Mutating a nanobody against a DUF86 protein

The target is a DUF86 domain-containing protein from Sphingomonadaceae.

Target sequence: MSSSREQHRLLDIVENCDAIAIYIDGLDYARFAADRKTIDASERCLQRITEAVIKIGKDRMGAIAPSIPADAIRGLGNMLRHHYDALDLRIIFATMTDILPVLRAACVAALKDLP

Starting nanobody, numbered sequentially along its chain: QVQLVESGGALVQPGGSLRLSCAASGFLLSMPETRWYRQAPGKEREWVAAIDKYEGKQTYEDSVKGRFTISRDDARNTVYLQMNSLKPEDTAVYYCAASGVLDLLAGGFDEGAYHWGQGTQVTVSS

Here is the predicted structure of the unmutated complex.
Amino acid sequence: MSSSREQHRLLDIVENCDAIAIYIDGLDYARFAADRKTIDASERCLQRITEAVIKIGKDRMGAIAPSIPADAIRGLGNMLRHHYDALDLRIIFATMTDILPVLRAACVAALKDLP
Amino acid sequence: QVQLVESGGALVQPGGSLRLSCAASGFLLSMPETRWYRQAPGKEREWVAAIDKYEGKQTYEDSVKGRFTISRDDARNTVYLQMNSLKPEDTAVYYCAASGVLDLLAGGFDEGAYHWGQGTQVTVSS
Repeated sequence: MSSSREQHRLLDIVENCDAIAIYIDGLDYARFAADRKTIDASERCLQRITEAVIKIGKDRMGAIAPSIPADAIRGLGNMLRHHYDALDLRIIFATMTDILPVLRAACVAALKDLP
Repeated sequence: QVQLVESGGALVQPGGSLRLSCAASGFLLSMPETRWYRQAPGKEREWVAAIDKYEGKQTYEDSVKGRFTISRDDARNTVYLQMNSLKPEDTAVYYCAASGVLDLLAGGFDEGAYHWGQGTQVTVSS
């Protein structure tokens, strides 16, 4: 993948992480789970994040964000395409609160290292 | 690294009570759900109770409803199982189990994706 294409994918990840942070700011799980508009917007952003990660590729993402296994991102993408139960909302909320900040920081660092 | 340590198992008489603890090192509080399982000699491991991180919702296997209570203490990073009105059929090794968000996403919901403690023995006998 060219540096320019990778840069665009990394920016997509960061922008969608930032959008999610705004959407869920100040929400606990109960308020998130009761807000269909915020759920739908957050899931759409997560879908864009997973697509960008997949297009960067597992070897390169493993170098960028070694603490986030490629199988976990594949699983998130699968869940978003076929997600329809309450257990999935808890996993989605935990992903947004616990995983995305780590992914965002890794992608920001990778953007600084691009030639 | 998540490590789970169960404690509180003992020998008690029928009708007695015990409180089991599941203490975690690492990020137990970031896990969506913590569960208790038990395994009696010669039997398969069976689910007993679960508690939700976010809503504190408790669910129970039918044979323990009304007798067992699962709870969590975030300050101590610990999940409890209060067992009352104990019966001989409650005799088992009790395990706590938890799975992190990354593990659930990567491995799905099979038992291989869960972190398990070593277990604590509960014996209900006169």

None of these binders has been made or measured, so every structure and outcome is a computed prediction.

Trial 1. What do the binder mutations p.Tyr54Val in CDR2 and p.Leu105Met in CDR3 do to the starting design?

Prediction: Computed binding drops sharply. Binder Tyr54 originally lies against target Tyr29, Arg90, Phe93 and Ala94, and binder Leu105 against target Ala72, Leu76 and Ile91. The variant has no reliable pose. Valine probably covers too little of the ring's patch, and methionine is more flexible than leucine.

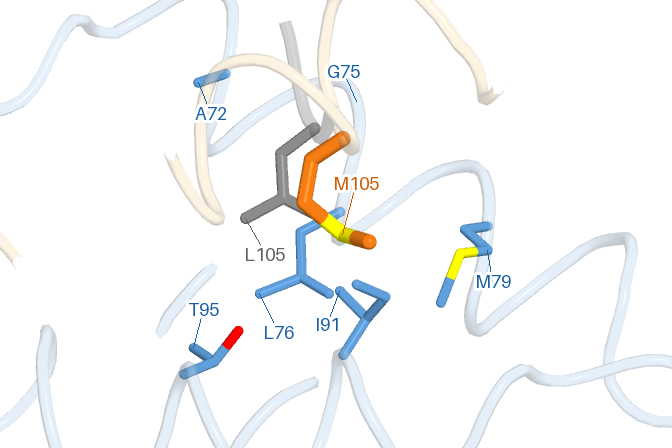
Binder p.Leu105Met near target Ala72, Leu76 and Ile91, with the old side chain gray, the new one orange and target residues blue. Only one of the repeated predictions is pictured each time, with dashes for its possible hydrogen bonds; the description keeps to bonds found in a majority of the models.

Trial 2. How does the starting design fare with p.Glu55Thr in CDR2 and p.Leu105Phe?

Prediction: It ranks lower, and its placement is uncertain. Threonine may fall short of target Tyr29, which binder Glu55 touches, while a rigid phenyl ring may fit poorly in leucine's place.

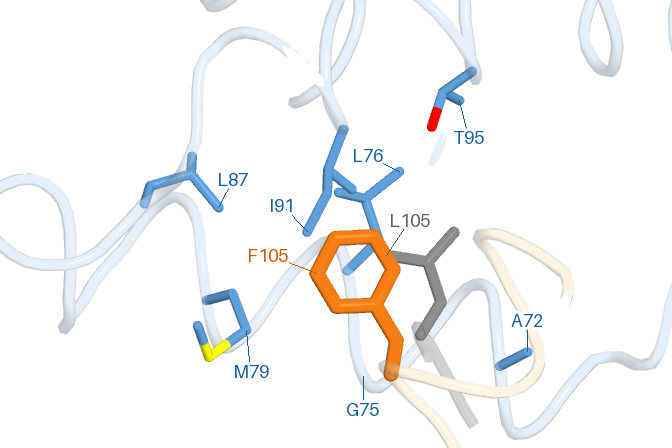
Binder p.Leu105Phe with target Ala72, Leu76, Met79 and Ile91.

Trial 3. What follows from p.Leu102Thr and p.Leu104Asp, both in CDR3?

Prediction: The modelled interaction gets much weaker, with no dependable pose. Binder Leu102 normally meets target Pro69 and Ile99, and binder Leu104 meets target Ile91. These partners are nonpolar and would offer little compensation for stripping water from a hydroxyl or carboxylate.

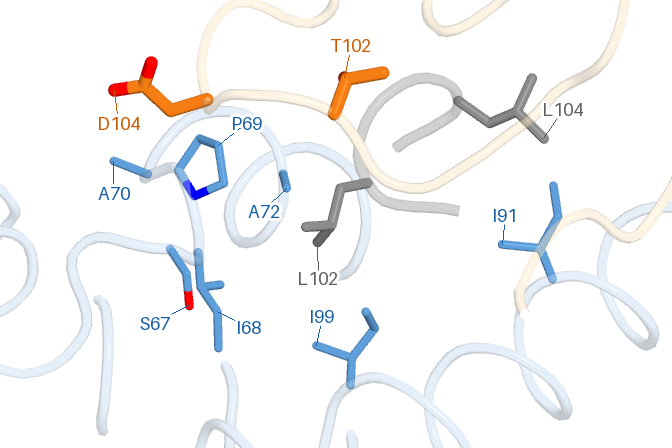
Binder p.Leu102Thr and p.Leu104Asp in an overlay with target Pro69, Ile91 and Ile99.

Trial 4. What happens with p.Asp52Arg in CDR2 and p.Leu105Val?

Prediction: The variant is predicted to bind more weakly and cannot be placed with confidence. Binder Asp52 forms a salt bridge with target Arg90, so arginine could turn attraction into repulsion. Valine also has less reach toward target Leu76 and Ile91.

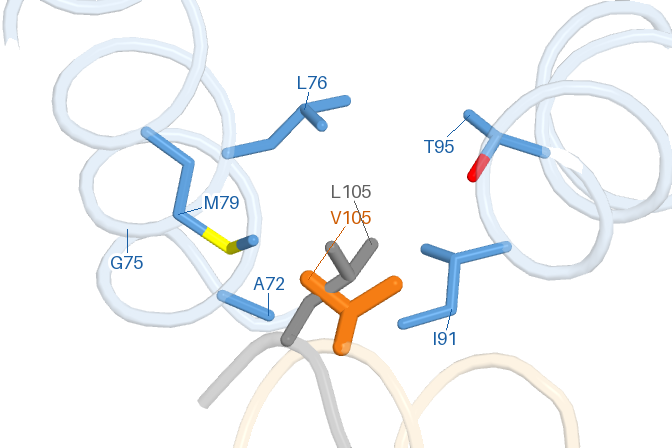
Binder p.Leu105Val with target Ala72, Leu76 and Ile91.

Trial 5. Where does pairing p.Tyr54Trp with p.Leu102Val leave the design?

Prediction: It comes out behind, with its contacts unresolved. Both mutations keep the chemical class but alter the shape. Tryptophan may crowd the patch around target Phe93, and valine may not span target Pro69 and Ile99.

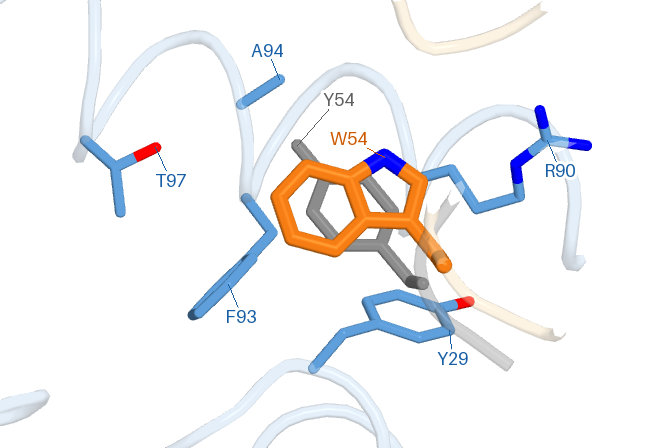
Binder p.Tyr54Trp with target Tyr29, Arg90, Phe93 and Ala94.

Trial 6. What is the effect of p.Pro32Ile in CDR1 with p.Leu102Ile?

Prediction: Computed binding falls steeply, and no clear pose emerges. Binder Pro32 has no consistent target partner, so contacts explain little here. Losing proline could loosen CDR1, or isoleucine's earlier branch could spoil the fit against target Pro69 and Ile99.

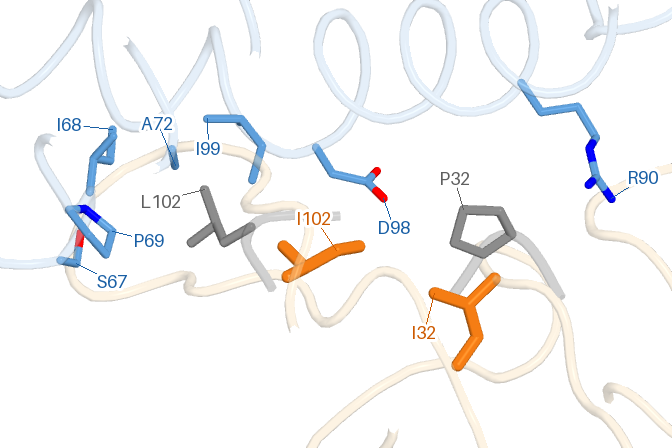
Binder p.Leu102Ile and p.Pro32Ile in an overlay with target Pro69, Arg90 and Ile99.

Trial 7. How do the CDR3 neighbours p.Leu105Lys and p.Ala106Val fare?

Prediction: The modelled interaction weakens, leaving the geometry in doubt. Lysine would bring a charge to the nonpolar site around target Leu76, a plausible cost. Binder Ala106 touches target Asp71 and Ala72, but valine's own effect there cannot be separated.

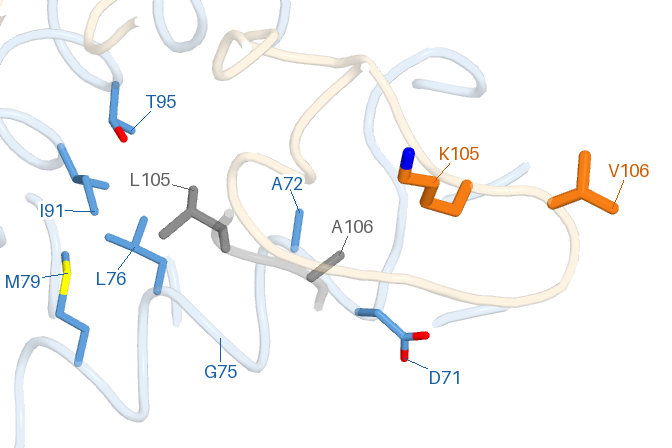
Binder p.Leu105Lys and p.Ala106Val in an overlay with target Asp71, Ala72 and Leu76.

Trial 8. What comes of p.Leu102Trp and p.Phe109Trp in CDR3?

Prediction: This variant ranks far lower and lacks a trustworthy pose. The bulky indoles may not fit where binder Leu102 meets target Pro69 and Ile99, or where binder Phe109 meets target Ile91.

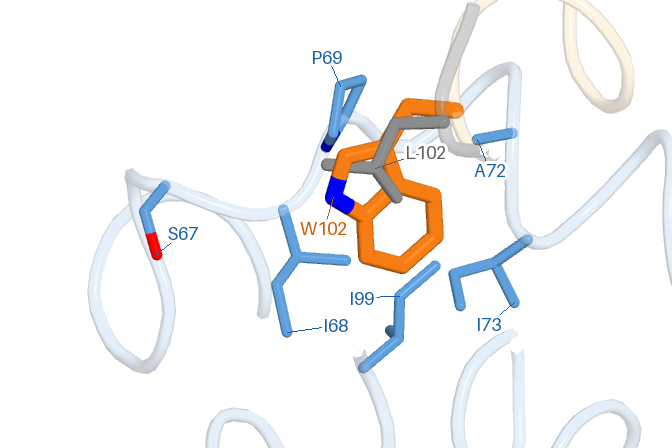
Binder p.Leu102Trp with target Ile68, Pro69 and Ile99.

Trial 9. What about p.Ser30Lys in CDR1 with p.Leu105Ser?

Prediction: Much weaker binding is expected, with no settled placement. Binder Ser30 only grazes target Asp98. Lysine might pair with that acid, but serine at 105 would give up most of leucine's hydrophobic packing.

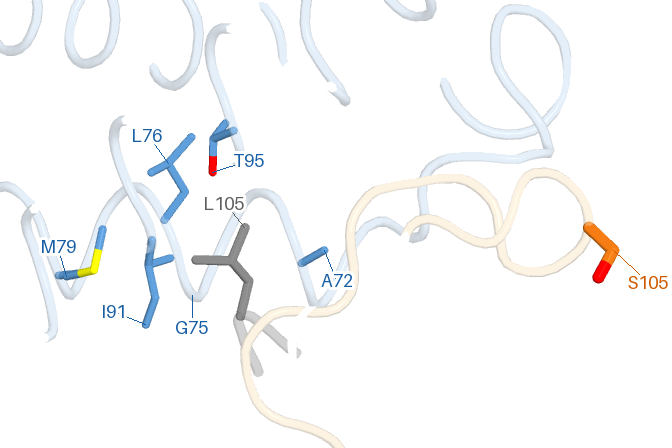
Binder p.Leu105Ser in an overlay with target Ala72, Leu76 and Ile91.

Trial 10. How does the design respond to p.Ala106Tyr and p.Phe109Tyr?

Prediction: Computed binding goes down, and neither tyrosine can be located reliably. Position 106 gains a whole ring beside target Asp71 and Ala72, whereas 109, near target Ile91, gains only a hydroxyl. Crowding at 106 is one possible cause.

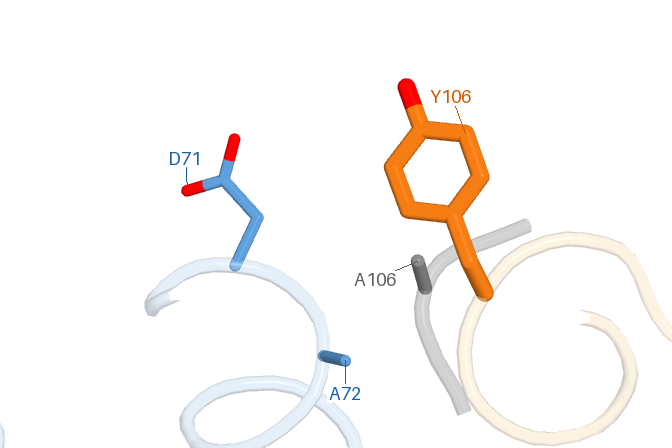
Binder p.Ala106Tyr with target Asp71 and Ala72.

Trial 11. What do p.Val101Thr and p.Leu102Phe do in CDR3?

Prediction: The variant finishes far behind the starting design, without a convincing pose. Binder Val101 rests on target Ala94 and Thr95, and threonine trades one of its methyls for a hydroxyl. Phenylalanine may meanwhile be too broad for leucine's site.

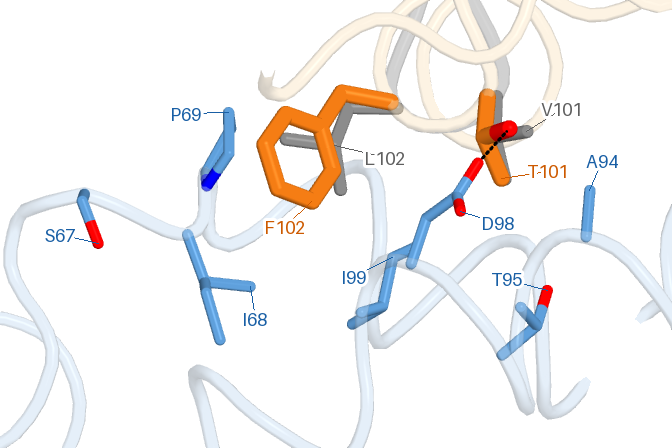
Binder p.Leu102Phe and p.Val101Thr with target Pro69, Ala94, Thr95 and Ile99.

Trial 12. What results from p.Leu29Phe in CDR1 with p.Phe109Tyr?

Prediction: The variant is predicted to bind more tightly. Binder Leu29 has no regular partner, but Phe29 lies against target Asp98, Ile99 and Val102, plausibly burying more surface. Binder Tyr109 only brushes target Asp88, Arg90 and Ile91, while binder Pro32 now meets Ile91. Neither mutation is tested alone, and both carry forward in the best design so far.

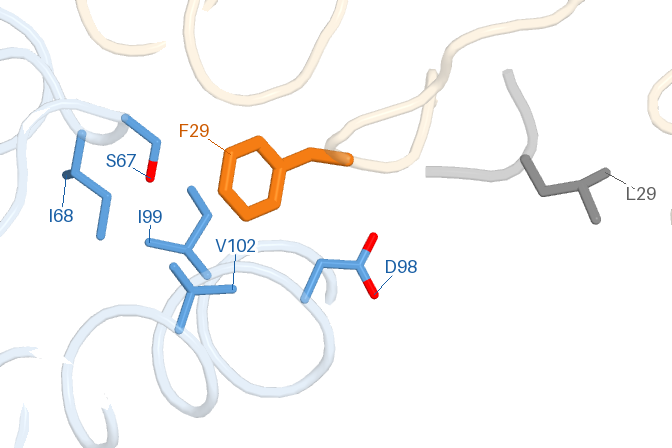
Binder p.Leu29Phe in an overlay with target Asp98, Ile99 and Val102.

Trial 13. What happens when p.Val101Glu and p.Leu102Tyr are added to this design?

Prediction: The modelled interaction becomes far weaker, and the pose is uncertain. In the best design so far, binder Val101 touches target Ala94 and Ile99, and binder Leu102 touches target Pro69 and Ile99. A charge and a large polar ring probably suit this nonpolar surface poorly.

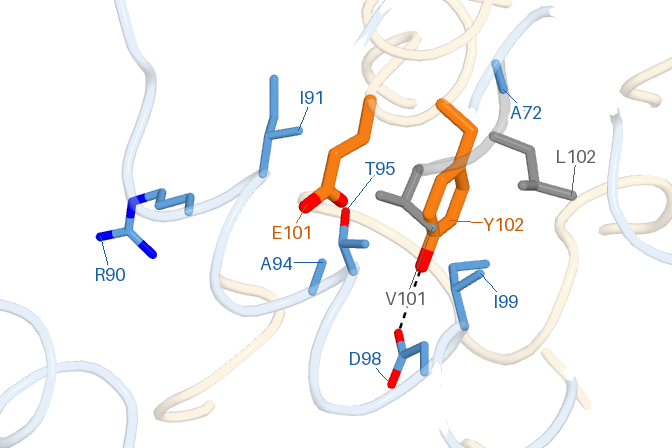
Binder p.Leu102Tyr and p.Val101Glu with target Ala94, Asp98 and Ile99.

Trial 14. How do p.Ser30Asp and p.Val101Lys compare with the best design so far?

Prediction: They rank much lower and yield no reliable arrangement. Before mutation, binder Ser30 hydrogen-bonds to target Asp98, which aspartate could repel. Lysine, like glutamate, would put a charge beside target Ala94 and Ile99.

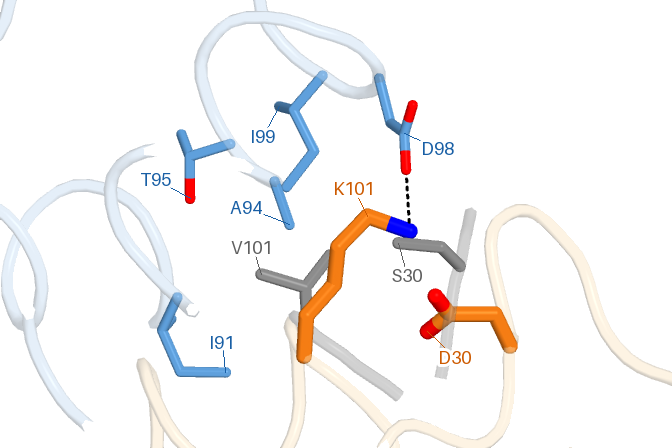
Binder p.Val101Lys and p.Ser30Asp with target Ala94, Asp98 and Ile99.

Trial 15. What follows from p.Pro32Leu and p.Ala106Ile?

Prediction: Computed binding rises sharply. Binder Ala106 touches only target Asp71 at this stage, whereas Ile106 reaches target Pro69, Asp71 and Ala72, suggesting that it fills spare room. Binder residue 32 moves from target Ile91 to Ala94.

Elsewhere, binder Glu55 gains a hydrogen bond to target Tyr29 and packing against target Arg90, and binder Tyr109 gains a hydrogen bond to that arginine. Binder Ser30 loses its hydrogen bond to target Asp98, and binder Leu105 its contact with target Met79. The credit cannot be divided, and both mutations join the best design so far.

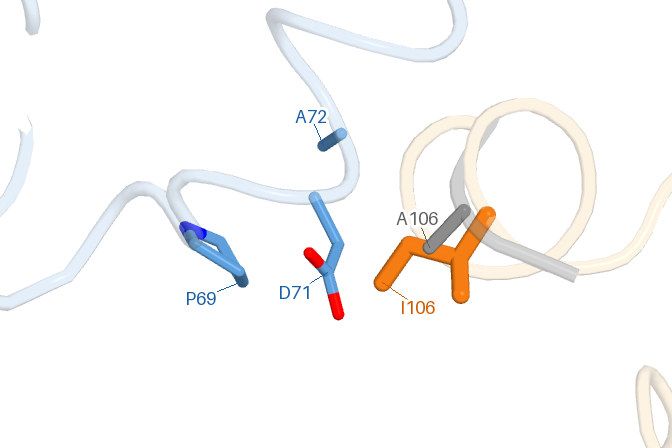
Binder p.Ala106Ile with target Pro69, Asp71 and Ala72.

Trial 16. What is the effect of adding p.Ser30Pro in CDR1 and p.Lys53Arg in CDR2?

Prediction: Binding is expected to weaken. Binder Pro30 rests on target Asp98, which serine only skims, and binder Arg53 forms a salt bridge with it, where lysine has no steady partner. Binder Tyr54 also gains a hydrogen bond to the backbone of target Ala94. Losses may outweigh these gains: binder Leu28 and Asp52 stop packing against target Ser67 and Arg90, respectively, and binder Glu55 loses its hydrogen bond to target Tyr29.

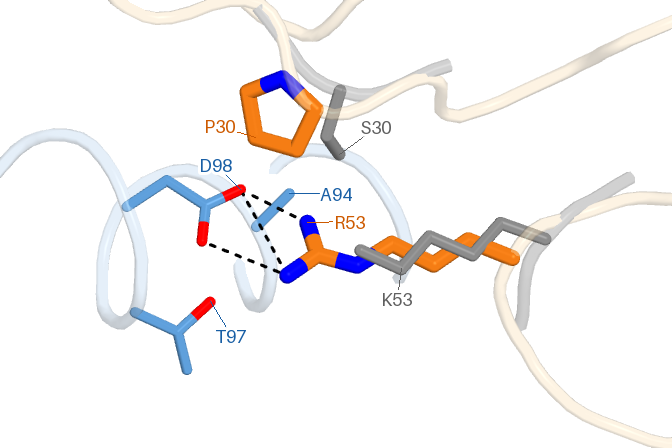
Binder p.Lys53Arg and p.Ser30Pro with target Ala94, Thr97 and Asp98.

Trial 17. How does the best design so far fare with p.Val101Thr and p.Tyr109Lys?

Prediction: It comes out behind. Binder Thr101 keeps valine's contacts with target Ala94 and Ile99 but loses Thr95. Binder Tyr109 hydrogen-bonds to target Asp88 and Arg90, whereas lysine forms a salt bridge with the acid and sits close to the arginine, which probably repels it. Binder Phe29 regains packing on target Asp98, Ile99 and Val102, while binder Phe27 leaves target Ser67 and binder Leu28 leaves target Val102.

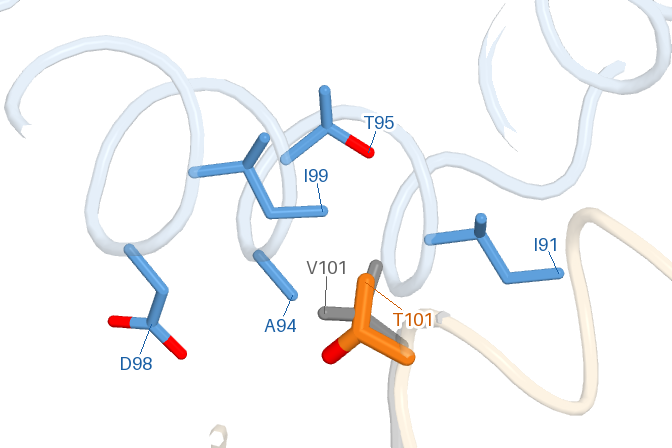
Binder p.Val101Thr with target Ala94, Thr95 and Ile99.

Trial 18. What comes of p.Glu55Tyr with p.Leu105Phe?

Prediction: The variant is predicted to bind far more weakly. Binder Tyr55 still lies against target Tyr29 and Arg90 but lacks glutamate's hydrogen bond to Tyr29. Binder Phe105 keeps leucine's partners and adds target Met79. However, binder Leu102 loses target Pro69, and binder Tyr109 loses its hydrogen bonds to target Asp88 and Arg90, suggesting that the added bulk displaces CDR3.

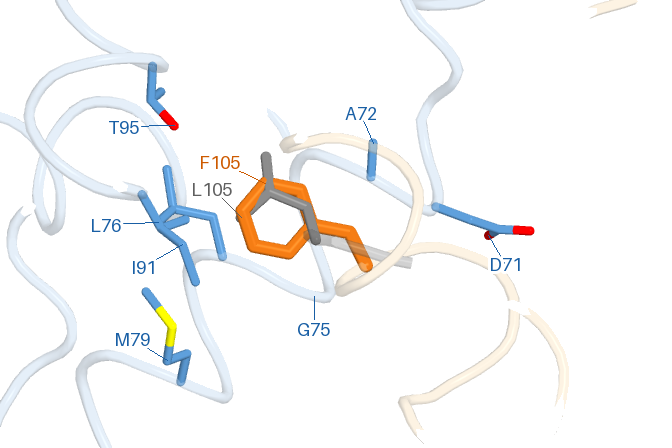
Binder p.Leu105Phe with target Ala72, Leu76, Met79 and Ile91.

The best design overall comes from trial 15 and carries p.Leu29Phe, p.Pro32Leu, p.Ala106Ile and p.Phe109Tyr. It ranks far above the start, with a confidently predicted interface.

Final sequence: QVQLVESGGALVQPGGSLRLSCAASGFLFSMLETRWYRQAPGKEREWVAAIDKYEGKQTYEDSVKGRFTISRDDARNTVYLQMNSLKPEDTAVYYCAASGVLDLLIGGYDEGAYHWGQGTQVTVSS

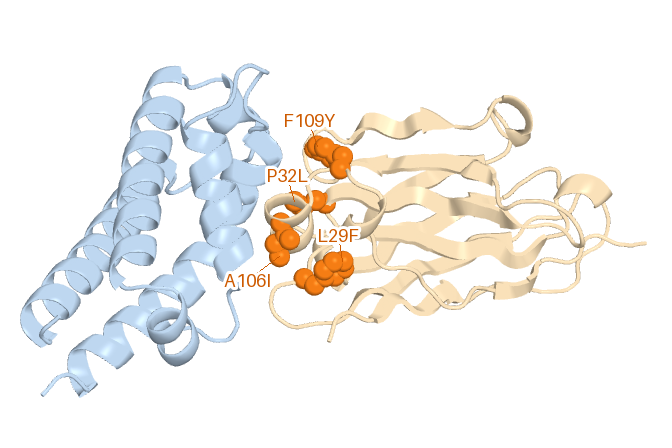
The final complex, with the target pale blue, the binder pale orange and the side chains that differ from the start as orange spheres.

For this target, the predictions favor an aliphatic CDR3. Binder Val101, Leu102, Leu104, Leu105 and Ile106 cover the largely helical target surface formed by Pro69, Ala72, Leu76, Ile91, Ala94 and Ile99. Hydrophobic CDR1 residues extend the patch, with binder Phe27 and Leu28 against target Ser67 and Val102, and binder Leu32 against target Ala94. Binder Phe29 is retained, though it is not among the final contacts.

Around target Arg90, the predictions favor acids and tyrosines. Binder Glu33 and Asp52 form salt bridges with it, Tyr54 lies against it, and Tyr109 hydrogen-bonds to both it and target Asp88. Binder Glu55 adds a hydrogen bond to target Tyr29.

Because the mutations come in pairs, advice on single positions is an inference. The predictions disfavor polar or charged residues at binder 101, an acid at 104, positive charge at 52 or 109, and every tested replacement of Leu102 or Leu105, even conservative ones. They favor added contact where the surrounding packing and hydrogen bonds largely survive.